Q: The target is dTTP/UTP pyrophosphatase from a Saprospiraceae bacterium.

Target sequence: MDLGNNKLILSSGSPRRQNLLKEAQIDFELRVIETDESFPDALAIDQVAGYIAQKKAEAHQEIIQPHEIVLTADTVVCKENIIYGKPKSKEEALEMLLAFSNDTHEVYTGVCLFSKEKMMTKSFLSEVTFAPISKDEVLYYIELDNPMDKAGAYGIQDWIGMCKVKSINGSYTNIMGLPVPQVVEMLESFMQA

Starting minibinder: QEEEEEEARLALRKLAFKAGEEALLELSEDPDSKGEFEIVVEYKLNSKDPSDPSVKVTARRLN

A: The structures here, and the effects of each mutation inferred from them, are computed rather than measured.

Q: The first candidate changes the binder's Glu38 to Asp. Should I worry about its predicted binding?

A: Yes, binding is predicted to worsen. On the binder's first strand, Glu38 packs against the target's Lys122 and forms a salt bridge with it. Asp keeps both contacts, so they don't explain the drop, though a shorter side chain may make the pairing less comfortable. The starting sequence remains the working design.

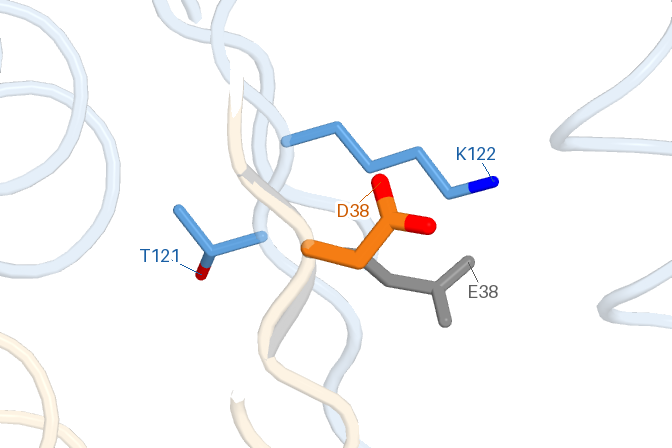
Glu38 to Asp beside the target's Thr121 and Lys122, with the old side chain in gray, the new one in orange and target residues in blue. The close-ups each come from a single predicted structure, whose polar contacts are dashed; some don't hold up in repeat predictions, and the text doesn't count them.

Q: Is predicted binding preserved, improved or reduced following Leu24 to Val?

A: Reduced. Leu24, on the binder's helix, rests against the target's Gln47 and Tyr51, while Val reaches only Tyr51. The binder's Ser28 also loses its contacts with the target's Leu43 and Ala44. Val is probably too short to fill this space, and Leu stays.

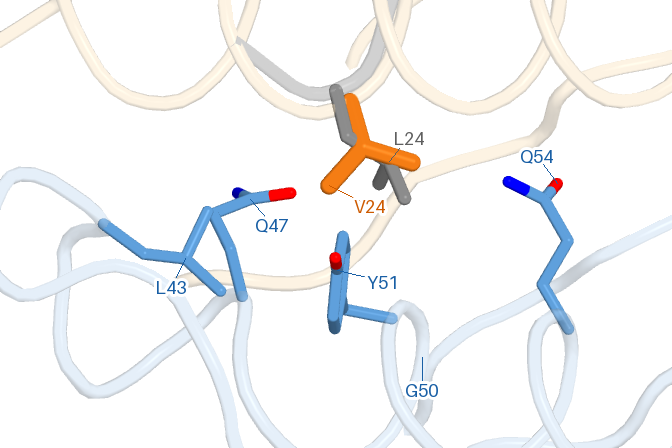
Leu24 to Val, with the target's Leu43, Gln47, Gly50 and Tyr51.

Q: Is a candidate with Leu24 to Met expected to out-bind the working design?

A: Yes, it is predicted to. Met keeps the contacts with the target's Gln47 and Tyr51 and adds Leu43 and Gly50. Glycine has no side chain and leaves room on the target's helix, which a long, flexible, nonpolar residue plausibly fills better than Leu or Val. Met24 enters the working design.

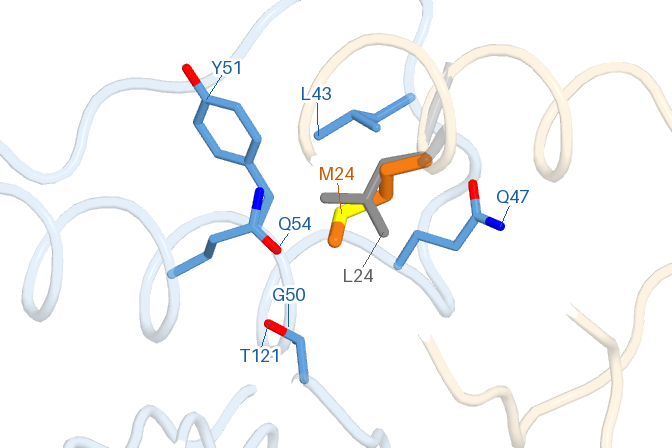
Leu24 to Met, with the target's Leu43, Gln47, Gly50 and Tyr51.

Q: Which word fits the predicted binding of Val41 to Gln, stronger or weaker?

A: Neither; it comes out about equal. Val41, on the first strand, packs on the target's Met119 and hydrogen-bonds to it backbone to backbone. Gln preserves both and adds a hydrogen bond to the target's Gln54. That bond may only repay the cost of taking a polar group out of water. Val stays.

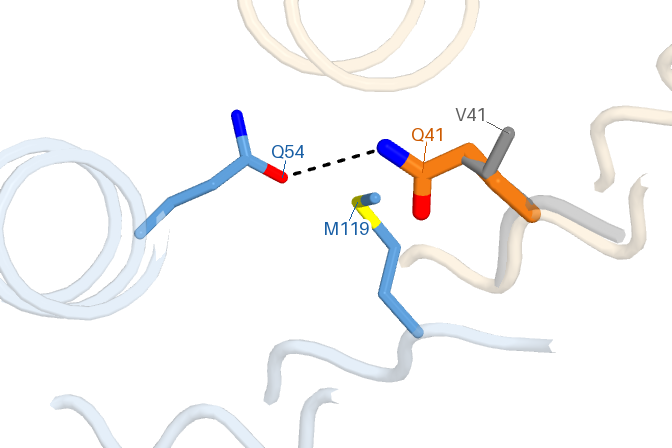
Val41 to Gln near the target's Gln54 and Met119.

Q: I'm worried Lys14 to Tyr might hurt predicted binding. Should I be?

A: Yes, it is modelled to bind less well. Lys14, on the helix, lies against the target's Gln61 and makes a hydrogen bond to it involving the backbone. Tyr keeps the packing but trades that bond for one to the target's Glu62. Losing a positive charge near the target's Glu58 and Glu62 may be the cost. Lys is kept.

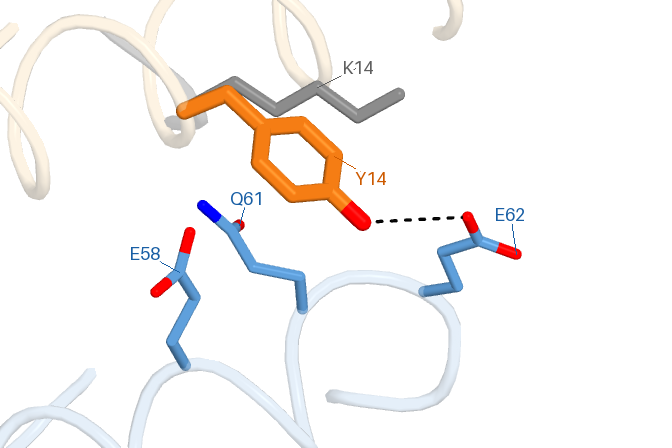
Lys14 to Tyr, with the target's Glu58, Gln61 and Glu62.

Q: Does Ala16 to Leu preserve, improve or reduce predicted binding?

A: It reduces it. Ala16, also on the helix, only grazes the target's Met119, whereas Leu packs on both Lys118 and Met119. However, the binder's Glu6 loses its salt bridge to the target's Lys116, and the binder's Lys14 lets go of the target's Gln61. The added bulk may nudge the helix out of place, so Ala remains.

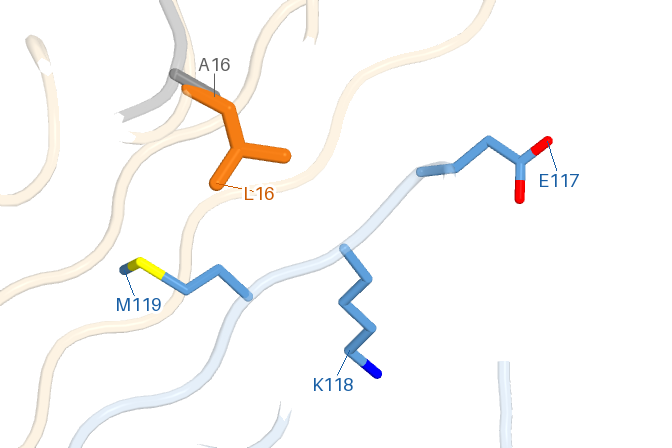
Ala16 to Leu beside the target's Glu117, Lys118 and Met119.

Q: Can a candidate combining Met24 to Leu and Glu36 to Ser beat the working design in the predictions?

A: No, it is predicted to fall far short. Leu24 gives up the target's Leu43 and Gly50. In the loop before the first strand, Glu36 packs along the target's Ser123, Phe124 and Leu125; Ser loses that packing, though it hydrogen-bonds to the backbone of Ser123 and Leu125. Leu has already fared worse than Met at position 24, so it probably explains part of the drop, but Ser's share isn't isolated. Neither mutation is kept.

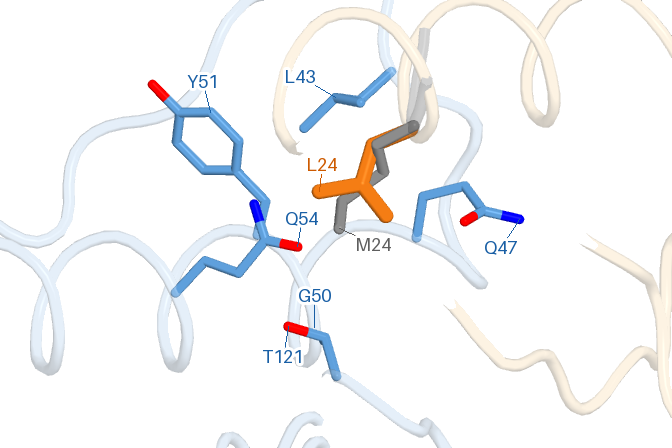
Met24 to Leu, with the target's Leu43, Gln47, Gly50 and Tyr51.

Q: Pick the word for the modelled binding of Glu21 to Leu: stronger or weaker?

A: Neither; the two are modelled as roughly equal. Glu21 packs from the helix onto the target's Tyr51, and Leu does the same. The ring seems to need only some carbon to lean on, which either residue supplies. Glu stays.

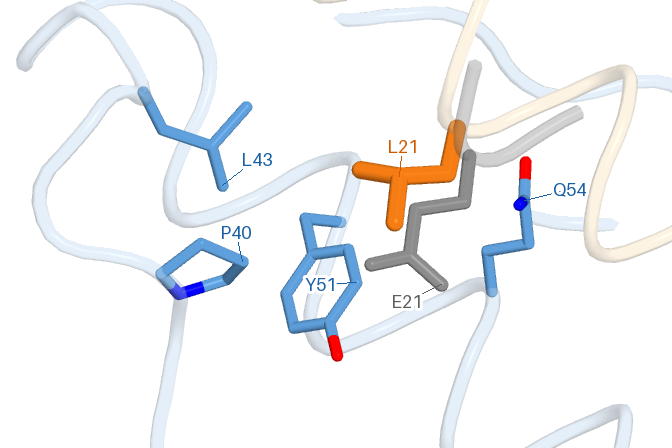
Glu21 to Leu near the target's Leu43, Tyr51 and Gln54.

Q: Should I fear for predicted binding if the binder's Arg61 becomes Gln?

A: No, the prediction is about unchanged. Arg61, on the second strand, forms a salt bridge with the target's Asp46, and Gln makes no lasting contact with the target. The bridge seems to add little, as is common for charge pairs exposed to water. The working design keeps Arg.

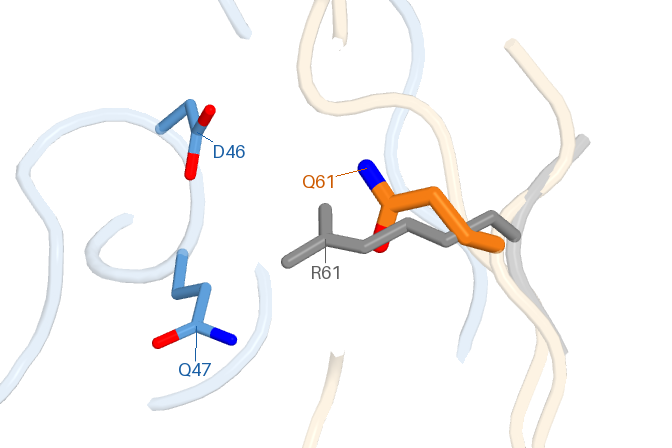
The binder's Arg61 to Gln, with the target's Asp46 and Gln47.

Q: With Ser33 to His and Phe37 to Ser together, is predicted binding preserved, improved or reduced?

A: Improved. In the loop, Ser33 hardly reaches the target's Asp46, while His hydrogen-bonds to it. On the first strand, Phe37 packs on the target's Gln47 and Ser123; Ser instead hydrogen-bonds to Gln47 and keeps the backbone pairing with Ser123. The binder's Met24 also shifts from the target's Leu43 and Gln47 to Gln54 and Thr121, perhaps using room the ring vacates. Polar partners may suit this polar patch, but neither mutation can be credited alone. Both are carried forward.

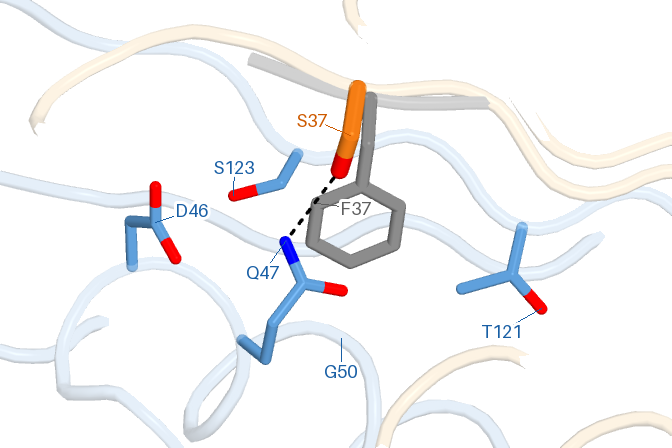
Phe37 to Ser, with the target's Asp46, Gln47, Thr121 and Ser123.

Q: Would Lys34 to Glu plus Glu38 to Arg be expected to out-bind the working design?

A: No, it is predicted to do far worse, and the binder has no reliable placement on the target. Beforehand, the loop's Lys34 forms salt bridges with the target's Glu106 and Glu127, and the strand's Glu38 forms one with the target's Lys122. Both reversals would bring like charges together. Repulsion is a reasonable inference, though the blame can't be divided. Both are dropped.

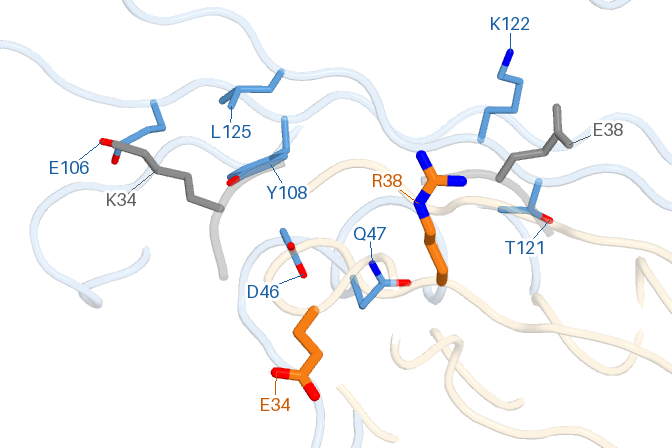
Lys34 to Glu and Glu38 to Arg, laid onto the earlier design's pose, with the target's Glu106, Tyr108 and Lys122.

Q: Is Pro53 to Tyr computed to bind more strongly or more weakly?

A: More strongly, in the prediction. Position 53 is on the second strand, and neither residue makes a stable contact with the target, so the contacts don't explain the gain. Proline lacks the backbone NH used in strand pairing, and Tyr may steady the binder's own sheet. Tyr53 joins the working design.

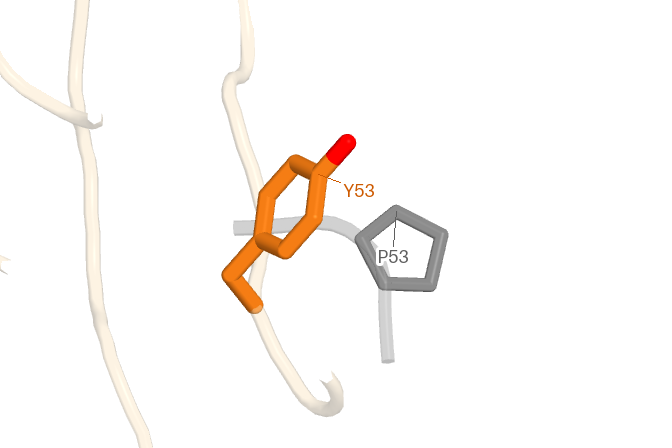
Pro53 to Tyr, with the old binder laid onto the new pose and no target residue close enough to draw.

Q: I'm concerned Glu36 to Asp could spoil predicted binding. Does it?

A: No, it seems to leave modelled binding alone. Asp stops packing on the target's Ser123 and Leu125, but still lies against Phe124 and hydrogen-bonds to the Leu125 backbone. Those shared contacts may be enough for this loop position. Glu stays.

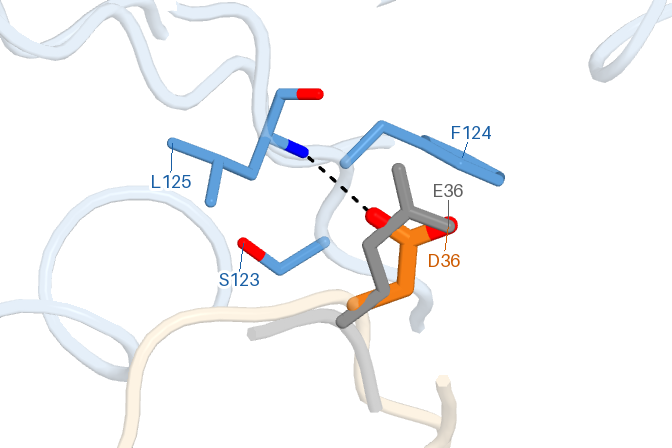
Glu36 to Asp beside the target's Ser123, Phe124 and Leu125.

Q: After Glu5 to Leu, is predicted binding preserved, improved or reduced?

A: Preserved. Position 5 lies near the start of the helix, and neither residue holds any contact with the target. Leu presumably has nothing there to bury itself against, and the mutation isn't adopted.

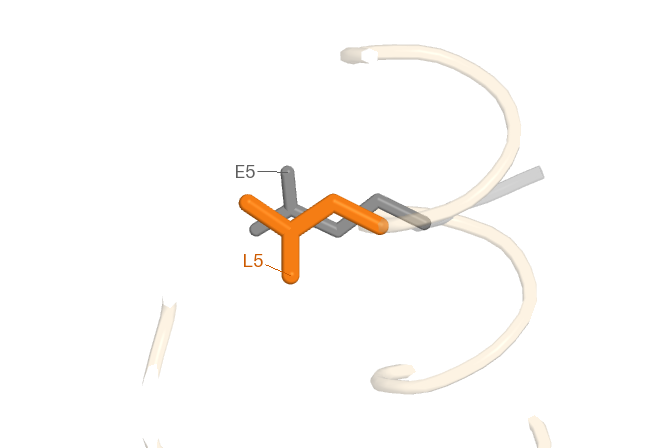
Glu5 to Leu, with no target residue close enough to draw.

Q: Can Lys34 to Arg outdo the working design in predicted binding?

A: No, it is predicted to tie. Lys34 pairs with the target's Glu106 and Glu127. Arg leaves both, packing instead on the target's Ile45 and Asp46 and hydrogen-bonding to Asn81. A long, positive side chain apparently has more than one acceptable resting place here. Lys stays.

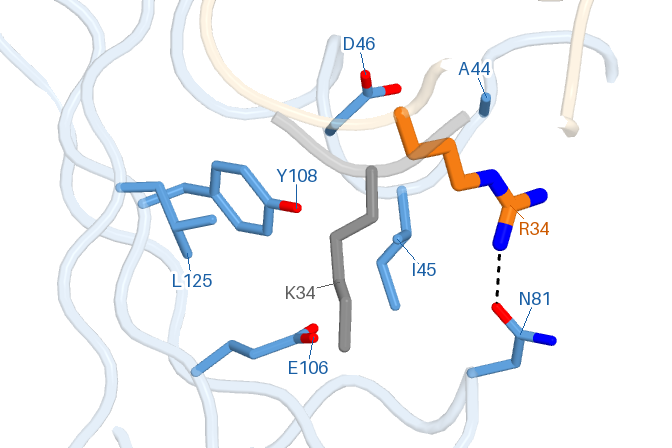
Lys34 to Arg, with the target's Ile45, Asp46, Asn81 and Glu106.

Q: Which design comes out best overall?

A: The one carrying Leu24 to Met, Ser33 to His, Phe37 to Ser and Pro53 to Tyr. It is predicted to bind far better than the start, with a confidently modelled interface.

Final sequence: QEEEEEEARLALRKLAFKAGEEAMLELSEDPDHKGESEIVVEYKLNSKDPSDYSVKVTARRLN

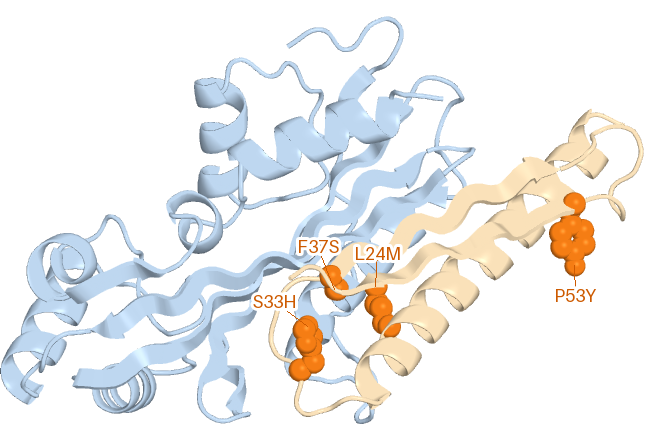
The final complex, with the target in pale blue, the binder in pale orange and the side chains that differ from the start as orange spheres.

Q: What does this target want from a binder?

A: The predictions favor a strand and a helix working together. The binder's Ser37, Ile39, Val41 and Tyr43 pair backbone to backbone with the target's Ser123, Thr121, Met119 and Glu117. On the helix, Phe17 spreads its ring across the target's Gln54, Ala57, Glu58, Phe114 and Met119, flanked by the binder's Leu10, Arg13 and Ser28, though none of these four is varied here.

Position 24 does best with long, flexible Met against the target's Gly50 and Tyr51, ahead of Leu and then Val. Position 38 favors Glu over Asp opposite the target's Lys122, position 34 takes Lys or Arg, and position 36 takes Glu or Asp. His33 and Ser37 are favored as a pair, although the His33 hydrogen bond doesn't persist in the final model. Away from the interface, position 53 favors Tyr over Pro.

The predictions argue against Tyr in place of Lys14, Leu in place of Ala16, Leu24 combined with Ser36, and reversing the charges at 34 and 38 together. The substitutions tried at binder positions 5, 21, 41 and 61 make little difference, and an added contact alone is no promise of better predicted binding.